# A nanobody on a helical face: reading an interface residue by residue

## The target's surface

The target is a DUF1320 domain-containing protein from a Nitrososphaeria archaeon, a domain of unknown function. The binder is a nanobody, which reaches its target mainly through three loops, CDR1, CDR2 and CDR3. The surface it covers is made mostly of helices, with a greasy middle and charged or polar residues around it.

Target sequence: MYGSVEEVKVRLGMDVNDPTHDRTIVSFIEEADALIDAVLEANGIRTPLEDPPGRVRKLSSTIASLLFVAWRSQRRDDVVTYLRSVREELRAFAEDLRSRAGIELTGETD

Starting binder sequence: DVQLQASGGGSVQAGGSLRLSCVASQNILGFYQLGWYRQVPGSQRERVALIGFLSAKYAGSVEGRFTISRDNAKNSIYLQMNNLKPEDSAVYYCRATDDGDYWGQGTQVTVSS

Computed backbone of the complex, before any changes:
Amino acid sequence: MYGSVEEVKVRLGMDVNDPTHDRTIVSFIEEADALIDAVLEANGIRTPLEDPPGRVRKLSSTIASLLFVAWRSQRRDDVVTYLRSVREELRAFAEDLRSRAGIELTGETD
Amino acid sequence: DVQLQASGGGSVQAGGSLRLSCVASQNILGFYQLGWYRQVPGSQRERVALIGFLSAKYAGSVEGRFTISRDNAKNSIYLQMNNLKPEDSAVYYCRATDDGDYWGQGTQVTVSS
């Protein structure tokens, strides 16, 4: 898990010691991480990241928080808009990793 | 009270395709997870595919052959089943989860060799 239940609760203004939504929050973190992994793999990065940098961990918790709000409000417009910026940020992150690590691509995807 | 109506089952030859549909009586954005399960008589229900808001997960035995999808405007989820095998024969159930847990009626899928 790249994100954390505690960070999501803080972002949502919840009591971090209240376990009521823990299962729901975990489910949304798993969705956030699946999206992050899919975008990174499409950009030539192997997943899962074993030591995700802070910006990836923060992104996971941010996406999960937005999913929780979308679920509670039964609205998805804000999530869709945010996901466009997420995909752009992850492409830039993947390009950074390839540039620094010289990661060899397994196919022609660029 | 949430109602889920599954349909689209039937008989096909091995290698064939079927598409299952499940229609909910309420807005599916109110569920944080939906999915398909299947059961062969005498066995436990097994998870086939799950779909959240952003992502899908599959049992290893169906990955690459089955695709789960959702249409929020129609309050529906779907399971596209390709390259069907006799071992895919089962009753298929849809499931939706919020603060409760809801199951549809089953739809029979039969794959003959």

Residues are numbered sequentially along each chain, so the nanobody numbers do not follow an antibody scheme. On the target, Phe28, Ala34, Leu35, Ile63, Leu67, Ala70, Trp71, Val79 and Leu83 supplied the greasy character. Glu30 and Glu31 added negative charge, Arg76 added positive charge, and Gln74 sat in a loop. Thr24 and Ser27 were small and polar.

Every structure and every outcome below came from computation, with modelled interfaces scored to predict binding; nothing was measured. Each variant was compared with the best design so far, called the reference. The first reference was the starting binder, whose placement on the target could not be modelled with confidence.

## CDR2 over the helices

The first variant carried L54I in CDR2. With no reliable model of the starting complex, the contacts of the old Leu54 could not be stated. Computed binding went up, and the variant became the reference. The binder's Ile54 now lay against the target's Glu31, Leu35, Leu67 and Leu83, and its backbone hydrogen-bonded to Glu31. A greasy side chain probably suited the three leucines, although leucine is greasy too, so the gain over Leu54 remained unexplained.

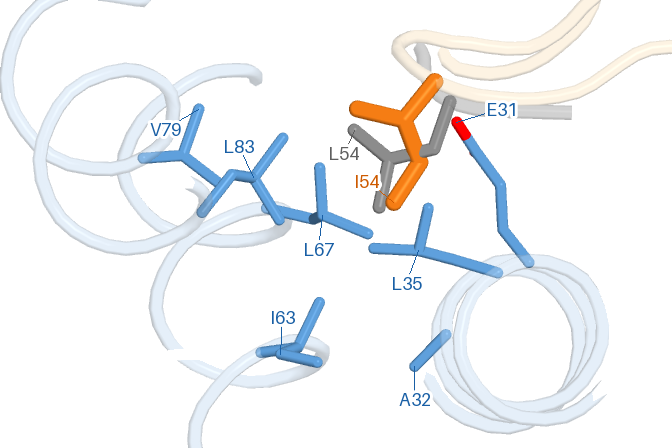
L54I in the binder, with the old side chain in gray, the new one in orange and target residues including Glu31, Leu35, Leu67 and Leu83 in blue. Throughout, dashed lines are the polar contacts of just the one model drawn; the text follows the consensus of the predictions, so the two can differ.

## CDR1 and CDR3 around Trp71

Next came G30Y in CDR1. Gly30 has no side chain, but its backbone hydrogen-bonded to the target's Trp71. Could a large aromatic ring add to that? The replacement was predicted to destabilize the complex, and the reference stayed as it was. The backbone bond survived and Tyr30 rested on the target's Gln74, but the binder's Asn27 lost its own contact with Gln74. The new ring may have taken up room that its neighbour had been using.

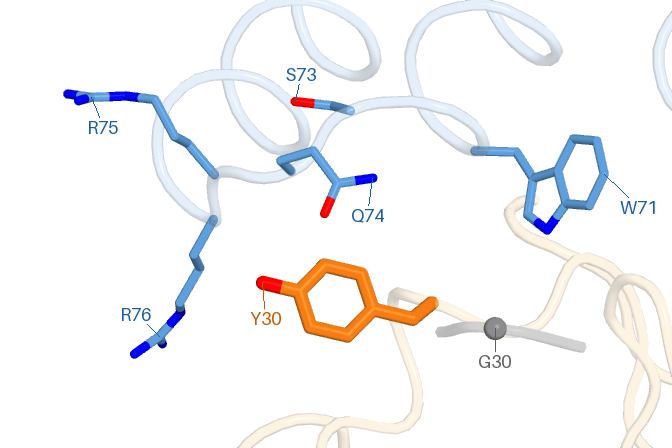
G30Y in the binder, near the target's Trp71, Gln74 and Arg76.

D101S changed a CDR3 residue with no lasting contact to the target. Computed binding went up, and Ser101 was carried forward. The new serine made no lasting contact either. Elsewhere on the binder, Ser55 came to rest against the target's Glu31, and Lys57 formed a salt bridge with Glu30. Removing a negative charge from a binder that faces two glutamates may have helped, but the contacts do not show it directly.

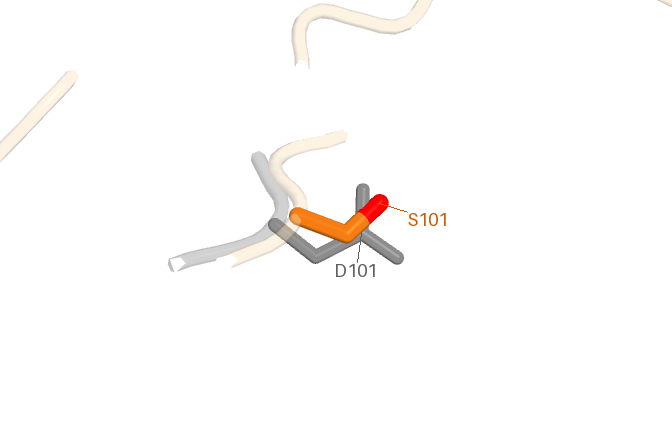
D101S in the binder, with no target residue close enough to be drawn.

D99Q, also in CDR3, replaced an aspartate that only grazed the target's Trp71. Computed binding was essentially unchanged, so the reference kept Asp99. Gln99 did form a hydrogen bond with the target's His21, a reminder that one added polar contact need not shift a prediction.

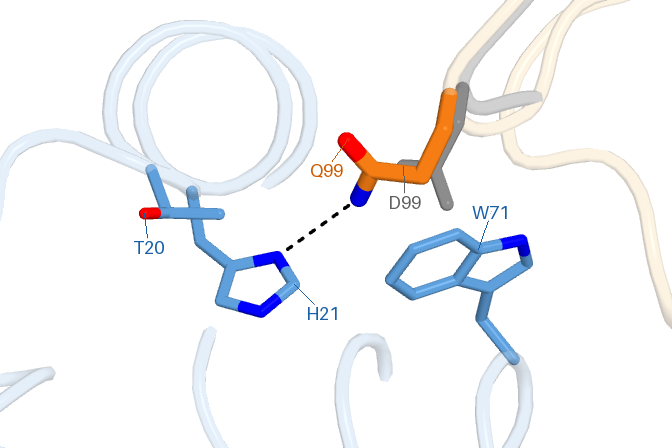
D99Q in the binder, near the target's Thr20, His21 and Trp71.

## All three loops at once

Y32F + S55M + D98S touched each CDR. In the reference, Tyr32 lay against the target's Thr24, Ser27, Phe28 and Trp71. Ser55 met Glu31 through both its backbone and its side chain, while Asp98 made only slight contact with Trp71. Together the replacements were predicted to stabilize the complex, and all three were carried forward. Phe32 kept the same four neighbours, and Ser98 touched Trp71 as lightly as before. Met55 gave up the side-chain hydrogen bond but kept the backbone one, and it reached Ala34 and Leu35 as well as Glu31. Its longer, greasier side chain may have contributed, though no variant separated the three effects.

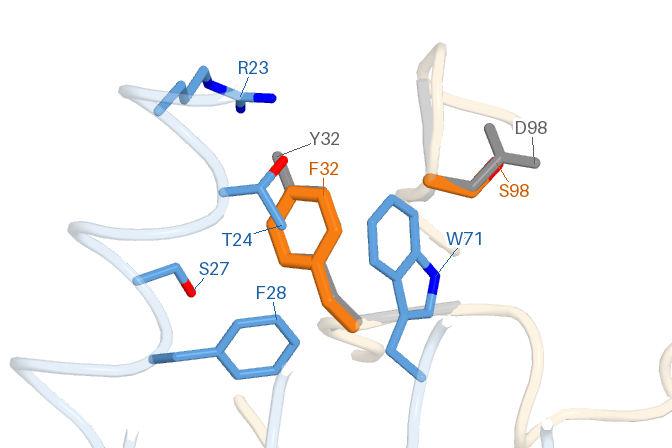
Y32F + D98S in the binder, near the target's Thr24, Ser27, Phe28 and Trp71.

G30L + M55R returned to two of these positions. Gly30 still held Trp71 through its backbone, and Met55 covered Glu31, Ala34 and Leu35. On charge alone, an arginine beside Glu31 looks attractive. Even so, computed binding went down sharply, and the reference was kept. The variant could not be placed reliably on the target, so there were no new contacts to interpret, and the loss cannot be assigned to either replacement.

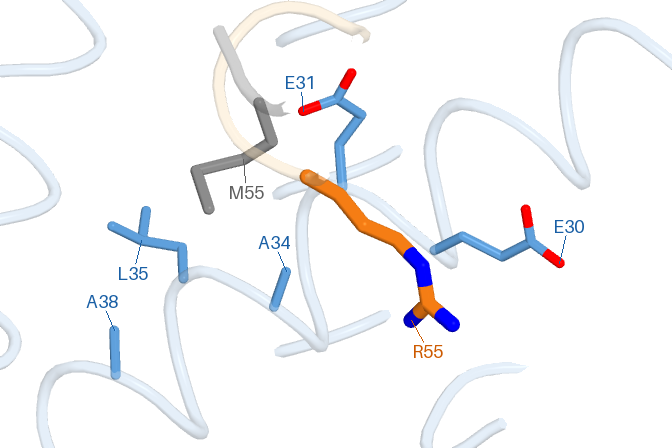
M55R in the binder, near the target's Glu30, Glu31, Ala34 and Leu35.

## CDR1 beside Gln74 and Trp71

L29I exchanged one greasy side chain for another of the same size. Leu29 sat against the target's Gln74 and Arg76. The replacement was predicted to destabilize the complex severely, and Leu29 stayed. Ile29 touched the same two residues, but the binder's Asn27 lost both its hydrogen bond to Gln74 and its packing there. Since size and greasiness matched, the difference probably lay in shape: isoleucine branches closer to the backbone.

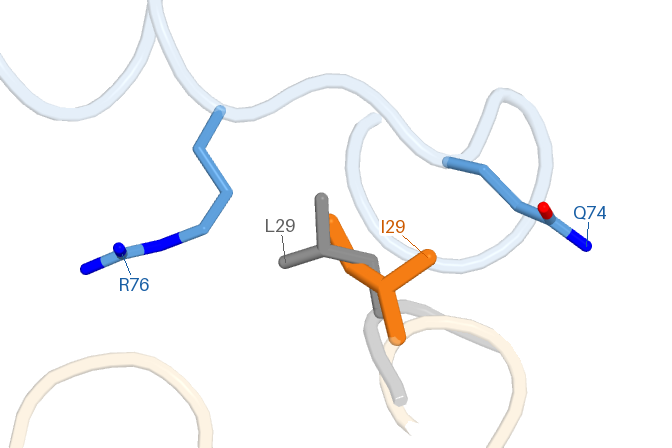
L29I in the binder, near the target's Gln74 and Arg76.

G30N put a small polar side chain at the glycine whose backbone bonded to Trp71. Computed binding went down by a large margin, and Gly30 was retained. Asn30 merely brushed Trp71 and Gln74, the backbone hydrogen bond was gone, and Asn27 again lost its packing on Gln74. Tyrosine at this position had kept the backbone bond and still done worse than glycine, so a likely common thread is that this spot has little room for a side chain.

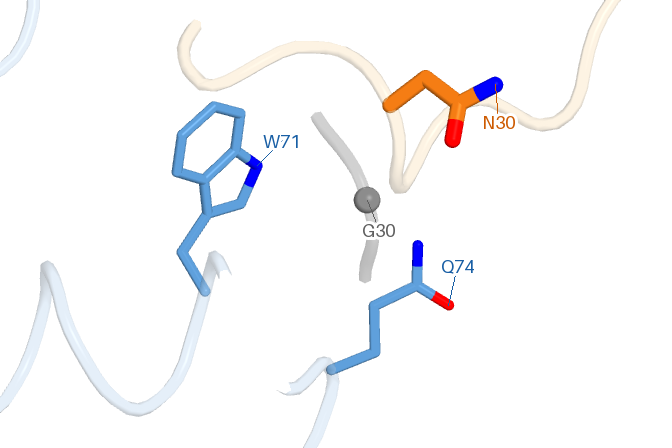
G30N in the binder, near the target's Trp71 and Gln74.

F32Y + D99E restored the original tyrosine in CDR1 and lengthened an acidic side chain in CDR3. Phe32 lay against Thr24, Ser27, Phe28 and Trp71, while Asp99 only skimmed Trp71. Computed binding went up, and both replacements entered the reference. Tyr32 kept all four neighbours. Glu99 now lay firmly against Trp71, perhaps because its side chain is longer, and the binder's Ser98 gained a hydrogen bond to the same tryptophan. Asn27 lost its packing on Gln74, so that contact was not essential to a better prediction. The two replacements were never tested apart.

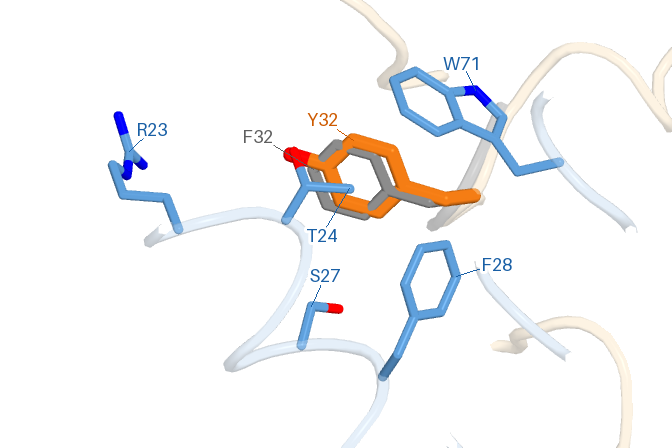
F32Y in the binder, near the target's Thr24, Ser27, Phe28 and Trp71.

## The CDR2 glycine and the CDR3 tip

G52R placed a long, positively charged side chain where Gly52 had lightly touched the target's Glu31. The opposite charges might suggest a salt bridge. Instead, the complex was predicted to be strongly destabilized, and Gly52 remained. No dependable model of the new interface emerged, so the contacts cannot explain the drop; the bulk of arginine is one possible cause.

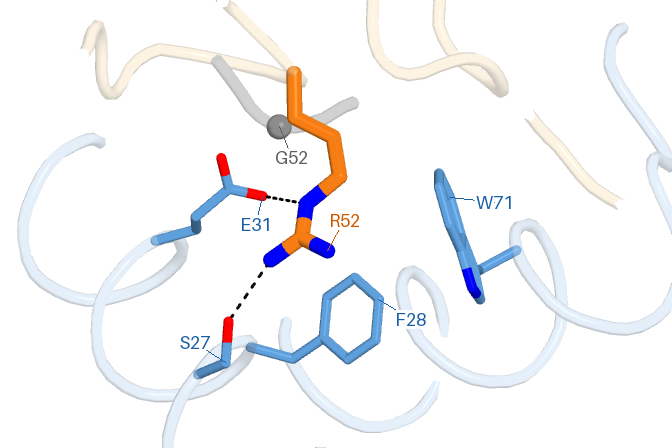
G52R in the binder, near the target's Ser27, Phe28, Glu31 and Trp71.

G52A + S98P + E99Y combined a far smaller change at that glycine with two in CDR3. Gly52 grazed Glu31, Ser98 hydrogen-bonded to Trp71, and Glu99 lay against Trp71. Computed binding fell steeply, and the reference was unchanged. Again the variant had no trustworthy placement. Proline is stiff and tyrosine bulky, but nothing here shows which of the three replacements did the damage.

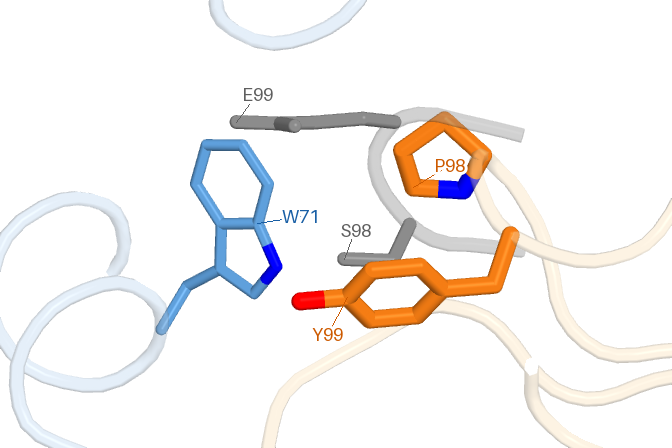
S98P + E99Y in the binder, laid onto the earlier design's pose near the target's Trp71.

## CDR1 and CDR2 around Phe28 and Trp71

Y32H + Q33I changed adjacent CDR1 residues. Tyr32 covered Thr24, Ser27, Phe28 and Trp71, and Gln33 just reached Ser27. The pair was predicted to destabilize the complex, so neither was kept. His32 lost its packing on Ser27, while Ile33 touched that serine as lightly as glutamine had. Asn27 regained its packing on Gln74, but that did not rescue the prediction. Histidine's smaller ring may have covered less of the surface, though the effect of Ile33 was not isolated.

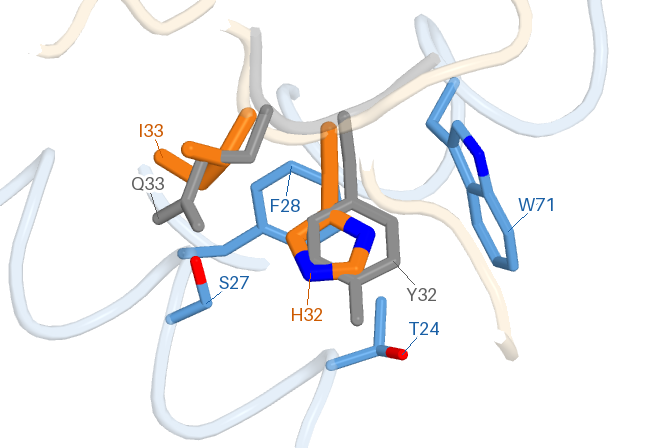
Y32H + Q33I in the binder, near the target's Thr24, Ser27, Phe28 and Trp71.

F53W enlarged an aromatic residue in CDR2. Phe53 lay against Phe28, Leu67, Ala70, Trp71 and Arg76, and its backbone hydrogen-bonded to Glu31 and Arg76. Would a larger ring cover more? Computed binding went down, and Phe53 stayed. Trp53 gained contact with Gln74 and Arg75 but lost Leu67 and the backbone bond to Arg76. Ser98 also lost its hydrogen bond to Trp71. The bigger ring probably fitted the pocket less well.

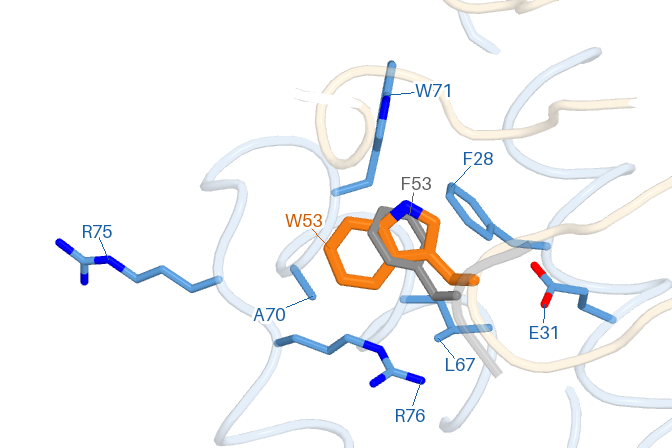
F53W in the binder, near the target's Phe28, Glu31, Leu67, Trp71 and Arg76.

G52N tried a mid-sized, uncharged side chain at the glycine that grazed Glu31. Computed binding dropped heavily, and glycine was kept once more. With no reliable interface to examine, the cause stayed hidden, but the result agreed with the idea that even a modest side chain is poorly accommodated here.

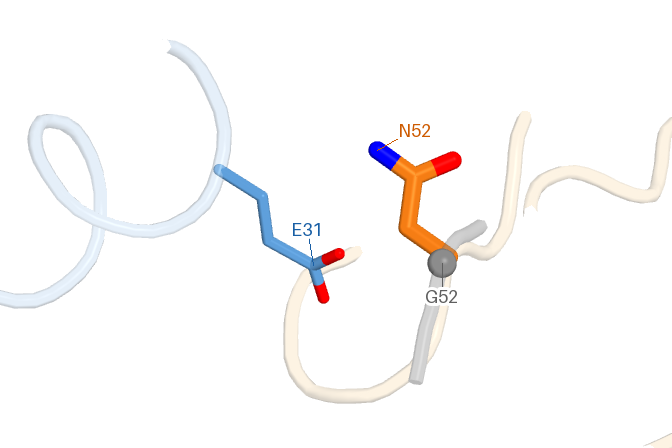
G52N in the binder, near the target's Glu31.

F31V replaced a CDR1 aromatic that made only glancing contact with Trp71. The complex was predicted to be greatly destabilized, and Phe31 remained. Such a slight contact does not account for so large a loss, and the variant had no dependable placement. Valine is smaller and lacks an aromatic ring, so Phe31 may matter in ways that its direct contacts do not show.

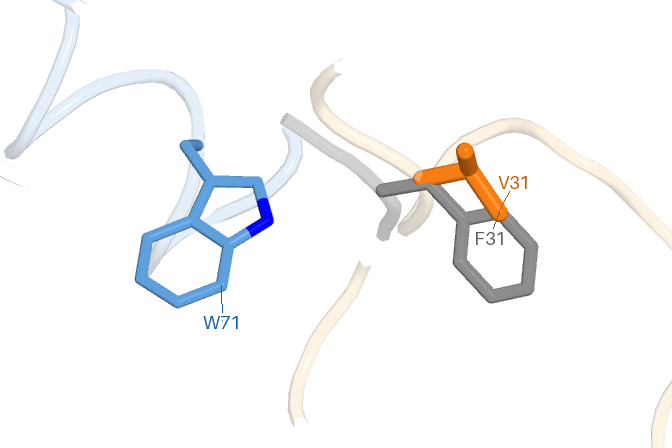
F31V in the binder, near the target's Trp71.

N27D + L29N + G52R changed two CDR1 residues and one in CDR2. Asn27 hydrogen-bonded to Gln74, Leu29 sat against Gln74 and Arg76, and Gly52 lightly met Glu31. Computed binding went down drastically, and the reference stood. Asp27 and Asn29 made only faint contacts, and Arg76 lost its greasy partner. Arg52 did settle against Glu31, but Met55 lost its packing there and Ser98 its bond to Trp71. The contact gained with Glu31 evidently did not offset the rest, though the three effects cannot be separated.

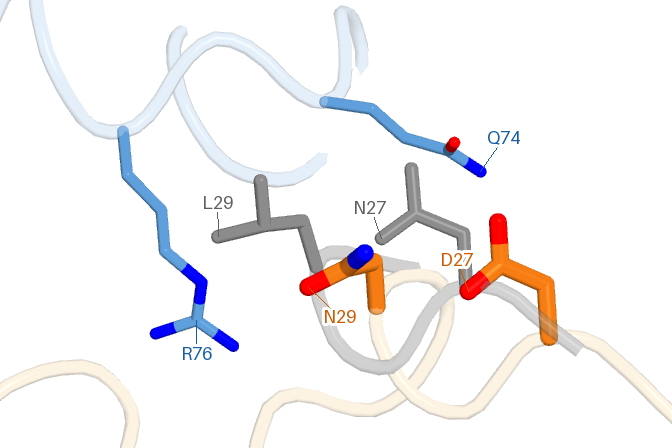
N27D + L29N in the binder, near the target's Gln74 and Arg76.

## The assembled interface

The best design overall was the variant that introduced F32Y + D99E. Relative to the starting binder it carried L54I, S55M, D98S, D99E and D101S, with Tyr32 back to its original identity. Its computed binding was far better than the start, and its interface was modelled with confidence.

Best design sequence: DVQLQASGGGSVQAGGSLRLSCVASQNILGFYQLGWYRQVPGSQRERVALIGFIMAKYAGSVEGRFTISRDNAKNSIYLQMNNLKPEDSAVYYCRATSEGSYWGQGTQVTVSS

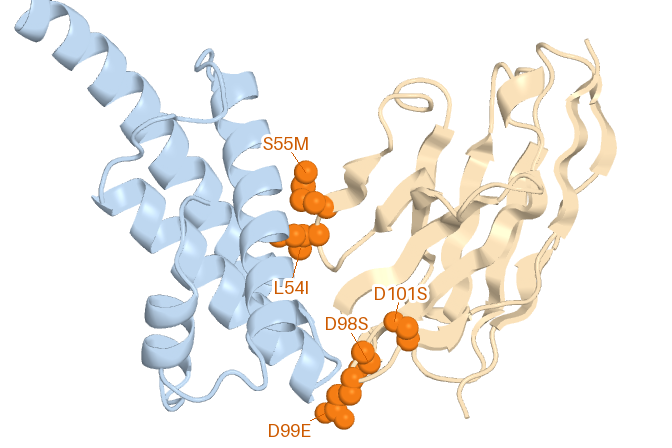
The whole complex, with the target in pale blue, the binder in pale orange and the side chains that differ from the start as orange spheres.

## What this surface asks of a binder

The predictions favored a greasy CDR2. Phe53 covered Phe28, Leu67 and Trp71 better than tryptophan did, Ile54 lay among the leucines, and Met55 spanned Glu31, Ala34 and Leu35. The case for methionine is weaker, because it arrived with other replacements.

In CDR1, they favored leucine at 29, phenylalanine at 31 and a six-membered aromatic ring at 32, where tyrosine and phenylalanine made the same contacts. Asn27 added a polar link to Gln74. In CDR3, Ser98 and Glu99 both engaged Trp71, although their separate contributions remain unknown.

Gly30 and Gly52 were best left bare. Every variant with a side chain at either position was predicted to be worse, including replacements made alone at each. The broader caution concerns charge: an arginine aimed at Glu31 looked sensible on paper, yet no variant carrying one did better. For this surface, the predictions favored close fit over added bulk or an extra charge.